The target was a bacterial polymerase nucleotidyl transferase domain-containing protein.

Target sequence: MLTKDKILATLHEYKEEHKEQYGIEQIGIFGSYAREKATEQSDVDVFISLKHSNLFLLSRIRIELEELLGVPTDIVQLRERMNSYLKKQIEQEAISA

Starting minibinder sequence: SRLERDHEALLAELRRRVADFARKMAKLKGKGKGAKKAIAKTIAKSMAKIQKAVEDFLDKNPQPTQAQQKQIPQLLEIHVKISAAAQ

Folding the sequences together gives this model.
Amino acid sequence: MLTKDKILATLHEYKEEHKEQYGIEQIGIFGSYAREKATEQSDVDVFISLKHSNLFLLSRIRIELEELLGVPTDIVQLRERMNSYLKKQIEQEAISA
Amino acid sequence: SRLERDHEALLAELRRRVADFARKMAKLKGKGKGAKKAIAKTIAKSMAKIQKAVEDFLDKNPQPTQAQQKQIPQLLEIHVKISAAAQ
């Protein structure tokens, strides 16, 4: 099973490789992997901040990360106007890569 | 609720637009190198319409749940893959 530290290392390398091309400002995890309570059925929950909002880039990043991690991966873009419950969860749990 | 109804309507619209995009791209695949401009135009137009639909949804519903948000990148996966294969 994938570890928190391995996921963070992969996200860090991904950010550094694509930072300028994709405009990645921040990337990290929240959810069960960040809390170290993931099971074999858990998805990786990724949060990301991009310089320019782009749904298709977001979808591409999800696909690429899922391939690199080998585990189902969901992605959430950080926004000023986002679900307050989700925002609080990320603020409490997030680990930046 | 309004959020749930609007979200269901958004997903239905996105599915229709992705299917339409896939059909247009399949027709263009058979035309060889003379289709590069048409392919780029088709991709750009489809992306713009999908982006506007999502923006309109978010203007009316600024705080979708995580479950609602994650379905959009998942649904767009095939659009991304078709676009990448064509370029």
């Amino acid at each position: 099973m994938l570890t928190k530290d391995k996921i963070l290392a992969t996200l860090h390398e991904y950010k550094e490789e694509h930072k300028e091309q994709y405009g990645i400002e921040q990337i990290g995890i929240f959810g069960s992997y960040a809390r170290e309570k993931a099971t074999e059925q858990s998805d990786v929950d990724v949060f990301i901040s991009l310089k320019h909002s782009n749904l298709f880039l977001l979808s591409r990043i999800r696909i690429e990360l899922e391939e690199l991690l080998g585990v189902p991966t969901d992605i959430v873009q950080l926004r000023e106007r986002m679900n307050s419950y989700l925002k609080k969860q990320i603020e409490q749990e997030a680990i930046s890569a | 609720s309004r959020l749930e109804r609007d979200h269901e309507a958004l997903l239905a619209e996105l599915r229709r637009r992705v299917a339409d995009f896939a059909r247009k791209m399949a027709k263009l695949k058979g035309k060889g190198k003379g289709a590069k401009k048409a392919i780029a135009k088709t991709i750009a137009k489809s992306m713009a319409k999908i982006q506007k639909a999502v923006e309109d949804f978010l203007d009316k519903n600024p705080q979708p749940t995580q479950a609602q948000q994650k379905q959009i990148p998942q649904l767009l996966e095939i659009h991304v893959k078709i676009s990448a294969a064509a370029q």

All structures and changes in binding described here were predicted computationally, and none was measured experimentally.

## Mutant 1: Leu76Val

Leu76, in helix 3 of the binder, rested against Phe56 of the target. Shortening it to valine was predicted to impair binding severely, and the starting design remained the parent sequence. The valine touched target Leu55 and Phe56, while the surrounding contacts shifted: binder Ile72 met target Leu55, and binder Val54 lost it. A shorter, β-branched side chain may have fitted less well among these neighbors, although the contacts did not explain so large a penalty.

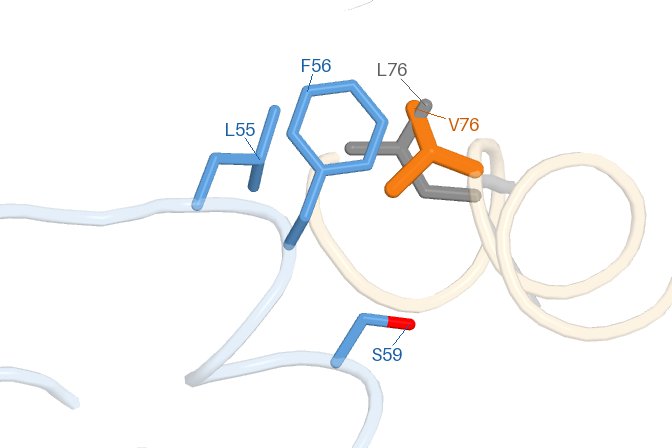
Leu76Val is shown with the old side chain in gray, the new one in orange, and target Leu55, Phe56 and Ser59 in blue. Each close-up shows one of several predicted models, with close polar atoms joined by dashes; the discussion ignores those that don't recur across predictions.

## Mutant 2: Leu58Gln

The Leu58Gln mutation replaced a helix 2 residue that only grazed target Arg79. This mutant came out behind in the prediction and was dropped. Glutamine lay more fully against that arginine, but the backbone of binder Pro62 lost its hydrogen bond to it. The added contact may not have compensated for disturbing the adjacent binder loop.

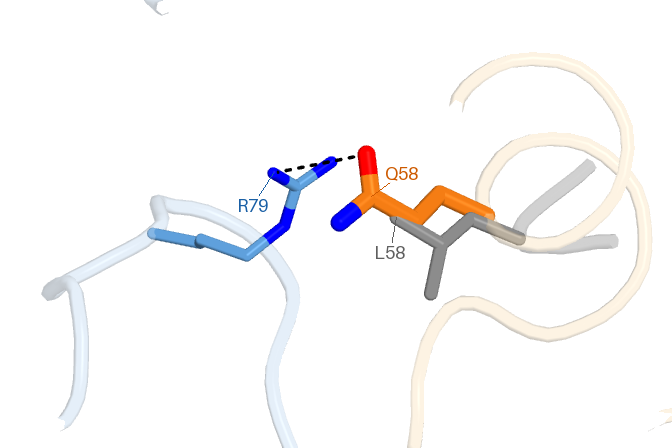
Leu58Gln is shown beside target Arg79.

## Mutant 3: Met47Arg/Asp59Leu/Lys81Arg

In helix 2 of the binder, Met47 lay against target Phe56 and Asp59 had no consistent partner, while Lys81 in helix 3 touched target Ile63. Met47Arg/Asp59Leu/Lys81Arg was computed to be highly unfavorable and was not kept. The binder could no longer be placed reliably on the target, so there were no contacts from which to assign a cause.

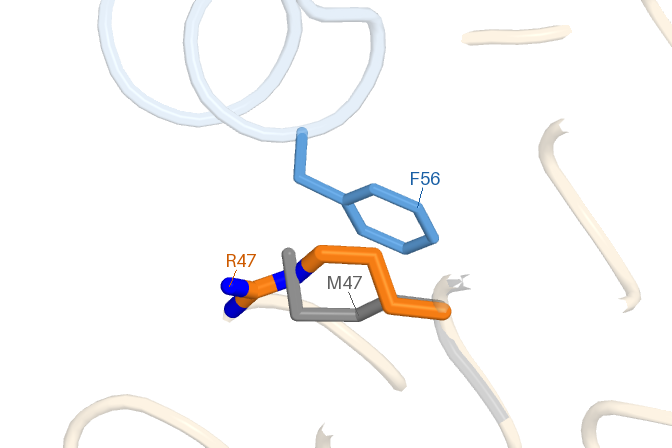
Met47Arg is shown near target Phe56, with the mutant superimposed on the parent pose.

## Mutant 4: Met47Glu/Gln66Arg/Glu77Asp

Met47Glu/Gln66Arg/Glu77Asp changed the methionine beside target Phe56 and two helix 3 residues. Binder Gln66 had touched target Phe30 and Leu86 and hydrogen-bonded to Asp45, while binder Glu77 had formed a salt bridge with target Arg62 and touched Ile63. The mutant underperformed in silico and was discarded. Glu47 and Asp77 kept their predecessors' partners, and Arg66 paired with target Asp45 but left Phe30. The new charge pair possibly failed to offset poorer nonpolar packing, though the mutations could not be judged separately.

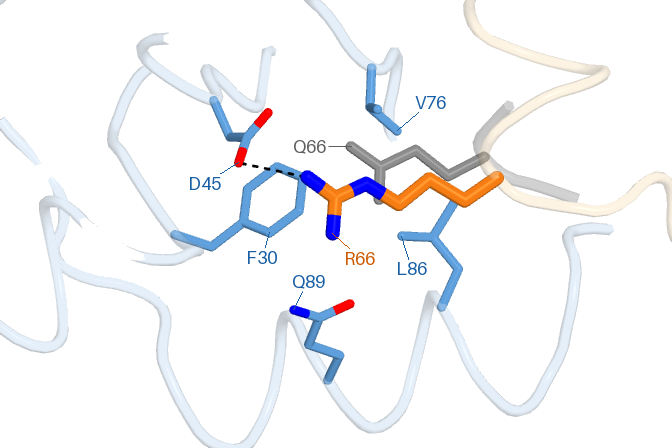
Gln66Arg is shown among target Phe30, Asp45, Val76, Leu86 and Gln89.

## Mutant 5: Leu58Ala/Leu76Gln/Val80Leu

Leu58Ala/Leu76Gln/Val80Leu altered three hydrophobic binder residues: Leu58 near target Arg79, Leu76 on target Phe56, and Val80 against target Arg60 and Ile63. It came out far behind the parent sequence in the prediction and was rejected. No dependable binding arrangement emerged. A polar amide on a hydrophobic patch or crowding at position 80 could have contributed, but both explanations were conjectural.

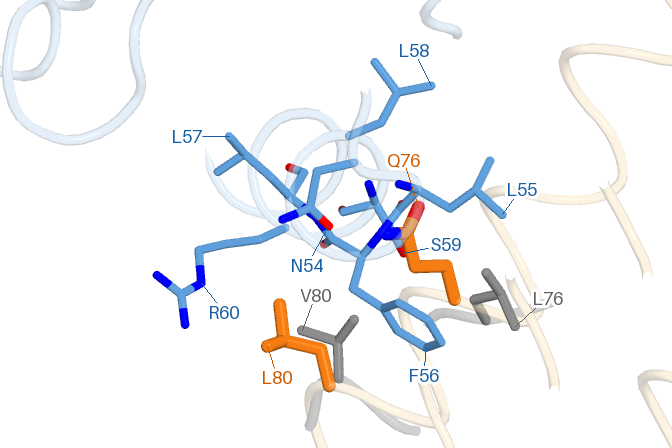
Val80Leu and Leu76Gln are overlaid on the parent pose beside target residues Asn54 through Arg60.

## Mutant 6: Met47Val/Pro64Thr/Lys70Phe

Before the Met47Val/Pro64Thr/Lys70Phe mutations, binder Met47 touched target Phe56, loop residue Pro64 skimmed target Arg79 and Asn83, and Lys70 in helix 3 formed a salt bridge with target Asp74. The combination was predicted to impair binding greatly and was set aside. Val47 still reached target Phe56, and Thr64 remained peripheral. Phe70 lay against target Arg62 and Asp74 with no salt bridge, and the binder loop changed its hydrogen bonds. An aromatic ring among charged groups was one plausible cost.

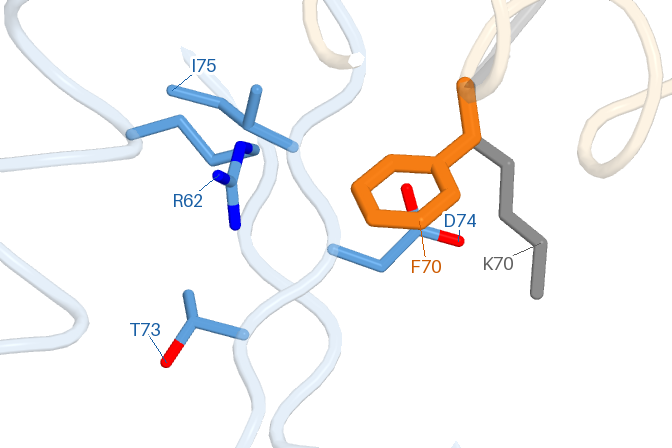
Lys70Phe is shown with target Arg62, Thr73, Asp74 and Ile75.

## Mutant 7: Met47Ala/Pro62Asn/Ile72Arg

Met47Ala/Pro62Asn/Ile72Arg replaced the methionine on target Phe56, the loop proline whose backbone bonded to target Arg79, and a helix 3 isoleucine at the edge of target Leu55. The mutant underperformed badly in silico and was not retained. Its placement was too uncertain to interpret, although reduced packing, a looser loop and a charge beside leucine were all possible liabilities.

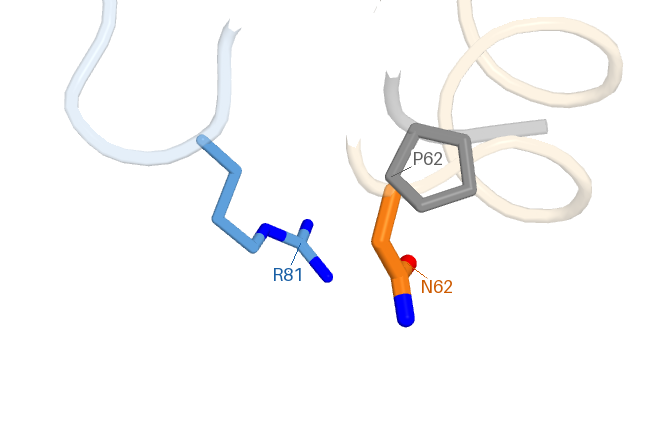
Pro62Asn is shown near target Arg81, with the mutant laid over the parent pose.

## Mutant 8: Lys81Arg

Binder Lys81, toward the end of helix 3, leaned on target Ile63. On its own, Lys81Arg was computed to be favorable, and the mutant became the parent sequence. The arginine formed a salt bridge with target Glu67, probably because its longer reach and broad guanidinium group gave better access to the carboxylate. This suggested that the loss in mutant 3 had arisen from the other mutations or their combination.

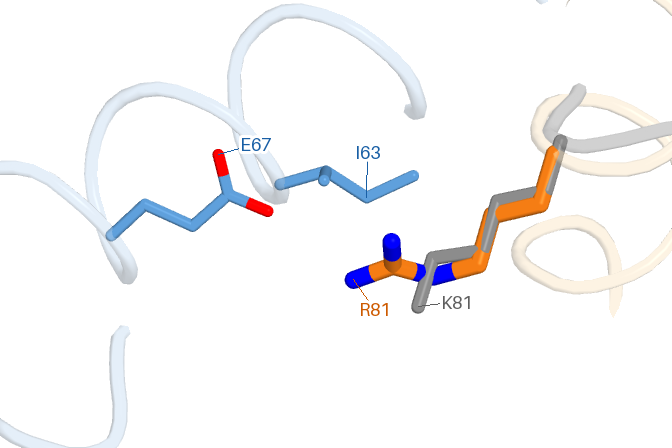
Lys81Arg is shown with target Ile63 and Glu67.

## Mutant 9: Met47Glu/Leu76Val/Glu77Asp

In the new parent sequence, Met47 touched target Phe56, Leu76 touched target Leu55 and Phe56, and Glu77 paired with target Arg62 beside Ile63 and Glu66. Met47Glu/Leu76Val/Glu77Asp came out far behind in the prediction and was abandoned. Positions 47 and 76 kept their partners, and Asp77 added a hydrogen bond to target Ser59. However, binder Gln63 lost target Met82 and Asn83, and binder Arg81 approached the like-charged target Arg62. These indirect changes may have outweighed the new bond.

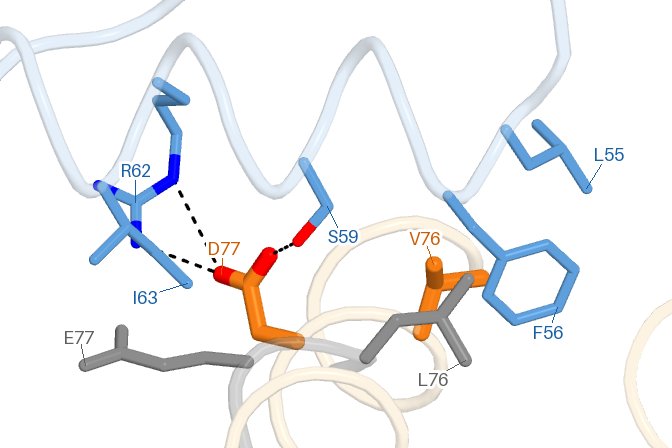
Glu77Asp and Leu76Val are shown with target Leu55, Phe56, Ser59, Arg62 and Ile63.

## Mutant 10: Glu77Asp

Glu77Asp alone shortened the binder side chain that paired with target Arg62, touched Ile63 and lay near the like-charged Glu66. The mutation was predicted to impair binding, so the parent sequence stood. Aspartate preserved the salt bridge and the packing while withdrawing from target Glu66, leaving no evident cause in the contacts. Its lower helix propensity may have played a part.

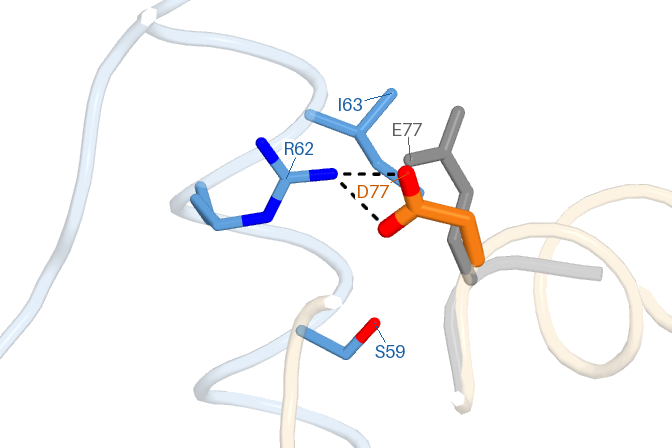
Glu77Asp is shown beside target Ser59, Arg62 and Ile63.

## Mutant 11: Met47Glu/Pro73Leu/Glu77Asp

Met47Glu/Pro73Leu/Glu77Asp changed the residues facing target Phe56 and Arg62, together with a helix 3 proline that touched target Ser59 and Ile75 and bonded to the serine through its backbone. This mutant outperformed the parent sequence in silico, and all three mutations were carried forward.

Leu73 settled against target Leu58 and Ser59, Asp77 hydrogen-bonded to that serine while keeping its salt bridge, and Glu47 stayed on target Phe56. Binder Lys70 gained a salt bridge with target Asp43, and binder Val80 reached target Phe56. Since the other two mutations had appeared only in losing mutants, replacing proline may have relaxed the helix and allowed the shorter aspartate to fit. Pro73Leu was not tested alone, however.

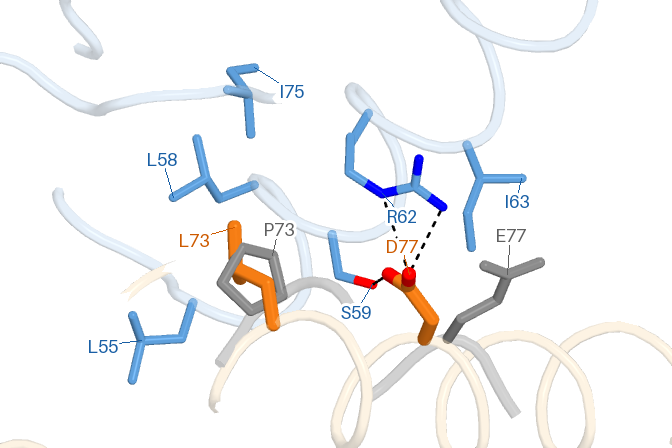
Pro73Leu and Glu77Asp are shown with target Leu55, Leu58, Ser59, Arg62, Ile63 and Ile75.

## Mutant 12: Leu73Trp

Leu73Trp enlarged the binder residue lying against target Leu58 and Ser59. The change was computed to be strongly unfavorable, and leucine was retained. Tryptophan contacted target Leu55, Leu58 and Ile75 and hydrogen-bonded to the Ile75 backbone, but no longer touched Ser59. Despite these additional contacts, its bulk may have prevented helix 3 from seating comfortably.

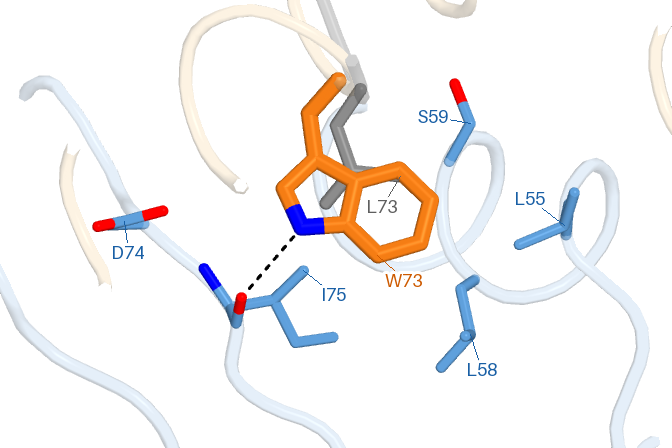
Leu73Trp is shown among target Leu55, Leu58, Ser59, Asp74 and Ile75.

## Mutant 13: Glu47Tyr/Pro62Asp/Asp77Gln

Binder Glu47 touched target Phe56, Pro62 engaged target Arg79 and Arg81, and Asp77 engaged target Ser59, Arg62 and Ile63. Glu47Tyr/Pro62Asp/Asp77Gln came out behind in the prediction and was not adopted. Tyr47 added a hydrogen bond to target Asn54, but Asp62 made no lasting contact, and Gln77 held target Arg62 by a hydrogen bond instead of a salt bridge. The loss of both the loop contact and the charge pair probably outweighed the gain.

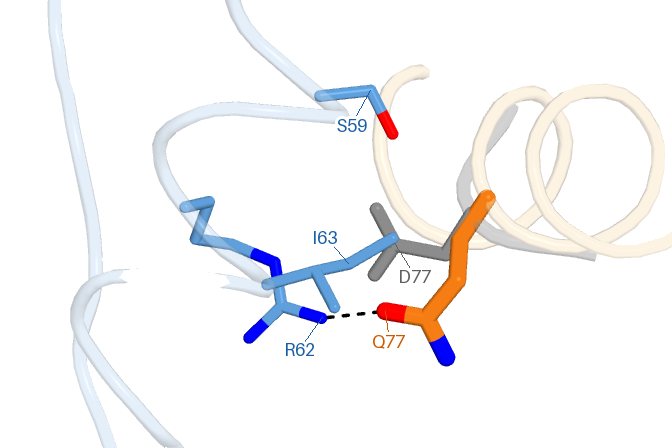
Asp77Gln is shown with target Ser59, Arg62 and Ile63.

## Mutant 14: Ala26Gly/Pro64Leu/Leu76Val

Ala26Gly/Pro64Leu/Leu76Val involved a helix 1 alanine with no regular target contact, the loop proline skirting target Arg79 and Asn83, and the leucine on target Leu55 and Phe56. Together the mutations were predicted to improve binding, and all entered the parent sequence.

Gly26 and Leu64 added no contacts, whereas binder Val76 reached target Ser59 as well as Leu55 and Phe56. Around the binder loop, the Asp59 backbone now bonded to target Arg81, and Pro62 and Gln63 bonded to the backbones of target Asn83 and Ser84, respectively. This rearrangement may have supplied the gain, although no single mutation could be credited. Given the result for mutant 1, the effect of valine appeared to depend on its surroundings.

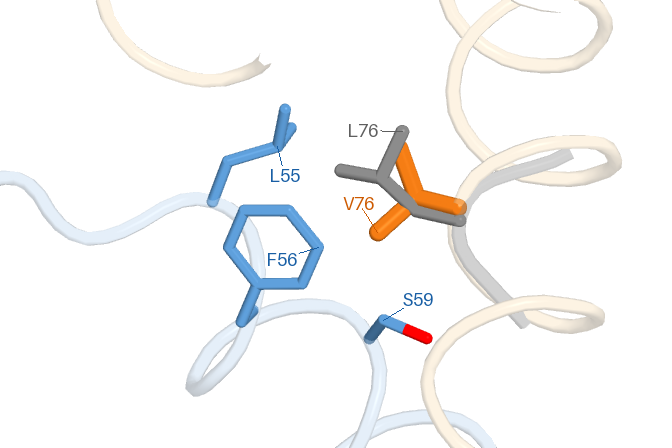
Leu76Val is shown against target Leu55, Phe56 and Ser59.

## Mutant 15: Gln63Tyr/Leu73His/Asp77Asn

Binder Gln63 hydrogen-bonded to target Met82, Asn83 and Ser84, Leu73 touched target Ser59, and Asp77 bonded to target Ser59 and Arg62. Gln63Tyr/Leu73His/Asp77Asn underperformed by a wide margin in silico and was discarded. Tyr63 lay on the target loop without the bonds to Met82 and Ser84, and neighboring backbone bonds also disappeared. His73 met target Leu58, while Asn77 offered target Arg62 only a neutral partner. Weaker polar pairing in both regions was a likely cause.

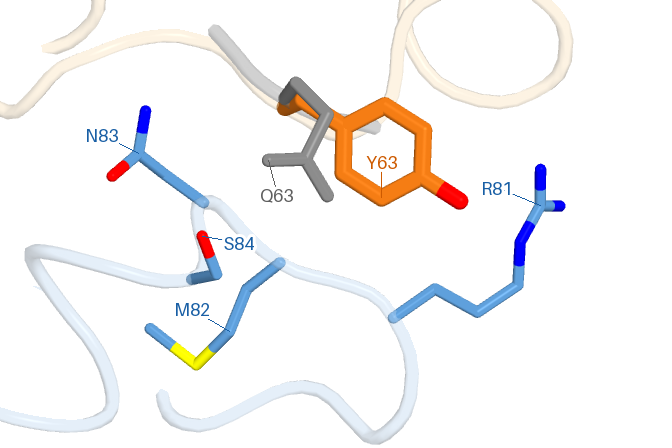
Gln63Tyr is shown with target Arg81, Met82, Asn83 and Ser84.

## Mutant 16: Lys70Ile

Lys70Ile removed a binder lysine that formed a salt bridge with target Asp43 and lay along Asp74. Predicted binding was essentially unchanged, and the parent sequence kept its lysine. Isoleucine maintained the contact with target Asp74 without the charge pair, suggesting that this salt bridge contributed little here.

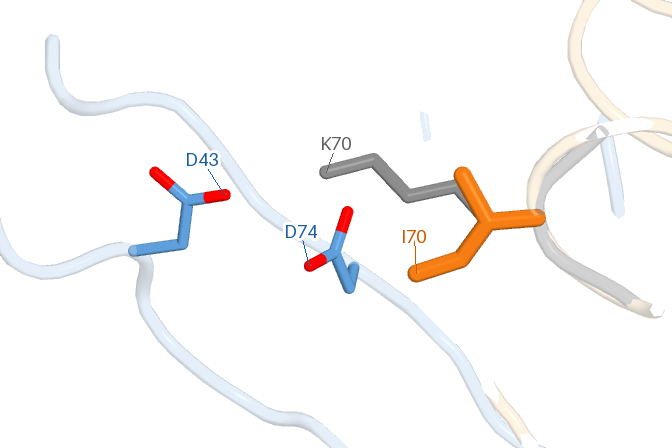
Lys70Ile is shown beside target Asp43 and Asp74.

## Mutant 17: Gln69Met/Val76Leu/Asp77Gly

Gln69Met/Val76Leu/Asp77Gly fell entirely within helix 3. The glutamine had bonded to the backbone of target Ile75, the valine had touched target Leu55, Phe56 and Ser59, and the aspartate had engaged target Ser59, Arg62 and Ile63. The mutant came out roughly level in the prediction and did not replace the parent sequence. Met69 made only glancing contacts, Leu76 covered target Leu55 and Phe56, and Gly77 bonded to target Ser59 through its backbone. New helix 2 contacts, including a salt bridge from binder Glu55 to target Arg79, may have offset the lost polar interactions.

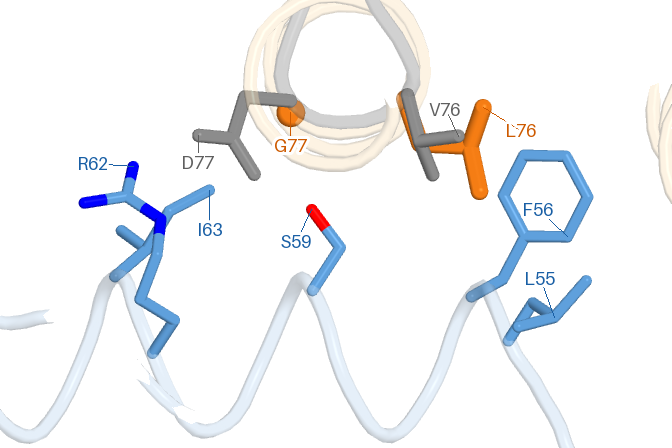
Val76Leu and Asp77Gly are shown with target Leu55, Phe56, Ser59, Arg62 and Ile63.

## Mutant 18: Gln63Glu/Leu64Gly/Asp77Tyr

Gln63Glu/Leu64Gly/Asp77Tyr replaced the glutamine bonded to target Met82 through Ser84, its peripheral neighbor, and the aspartate paired with target Arg62. The set was computed to be unfavorable and was not kept. Glu63 still bonded to target Asn83 and Ser84, and Gly64 stayed marginal. Tyr77 merely brushed target Ser59, and binder Val80 lost target Ile63. Poorer seating of helix 3 seemed a likely reason, perhaps compounded by a more flexible loop.

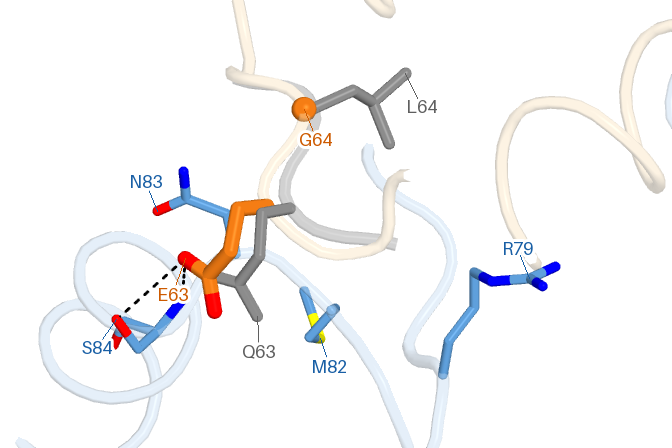
Gln63Glu and Leu64Gly are shown with target Arg79, Met82, Asn83 and Ser84.

## The resulting design and the preferences of the target

Mutant 14 was the best design overall and came out far ahead of the starting design in the prediction. It carried Ala26Gly/Met47Glu/Pro64Leu/Pro73Leu/Leu76Val/Glu77Asp/Lys81Arg.

Final sequence: SRLERDHEALLAELRRRVADFARKMGKLKGKGKGAKKAIAKTIAKSEAKIQKAVEDFLDKNPQLTQAQQKQILQLVDIHVRISAAAQ

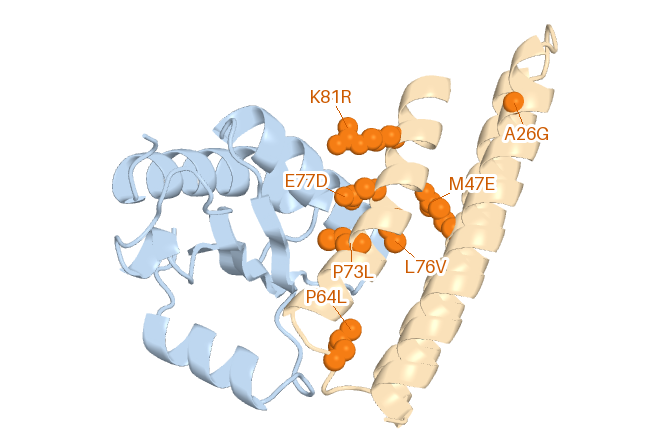
The final complex is shown with the target in pale blue, the binder in pale orange, and side chains that differ from the start as orange spheres.

The predictions favored a binder that covered target Leu55, Phe56, Ser59 and Ile63 with moderately sized, mostly nonpolar side chains, supplied by binder positions 50, 54, 73, 76, 79 and 80. Leucine suited position 73, and position 76 took leucine or, in a suitable background, valine. Either methionine or glutamate at position 47 could lie on target Phe56.

Around this patch, the leading designs placed an acid at position 77 opposite target Arg62, although aspartate succeeded only in combination and glycine was tolerated in one mutant. Arginine was preferred to lysine at position 81, even though its salt bridge to target Glu67 was absent from the final model. A second anchor joined binder Pro62 and Gln63 to target Arg81 through Ser84, largely by backbone hydrogen bonds, with binder Gln66 and Gln69 adding polar contacts nearby. Position 70 accepted lysine or isoleucine.

The predictions argued most directly against tryptophan at position 73. They also disfavored combinations that removed Pro62 or Gln63, made position 76 polar, or placed aromatic rings at positions 70 or 77. Overall, they favored side chains that let the helix and the loop engage together over those that simply added local contacts.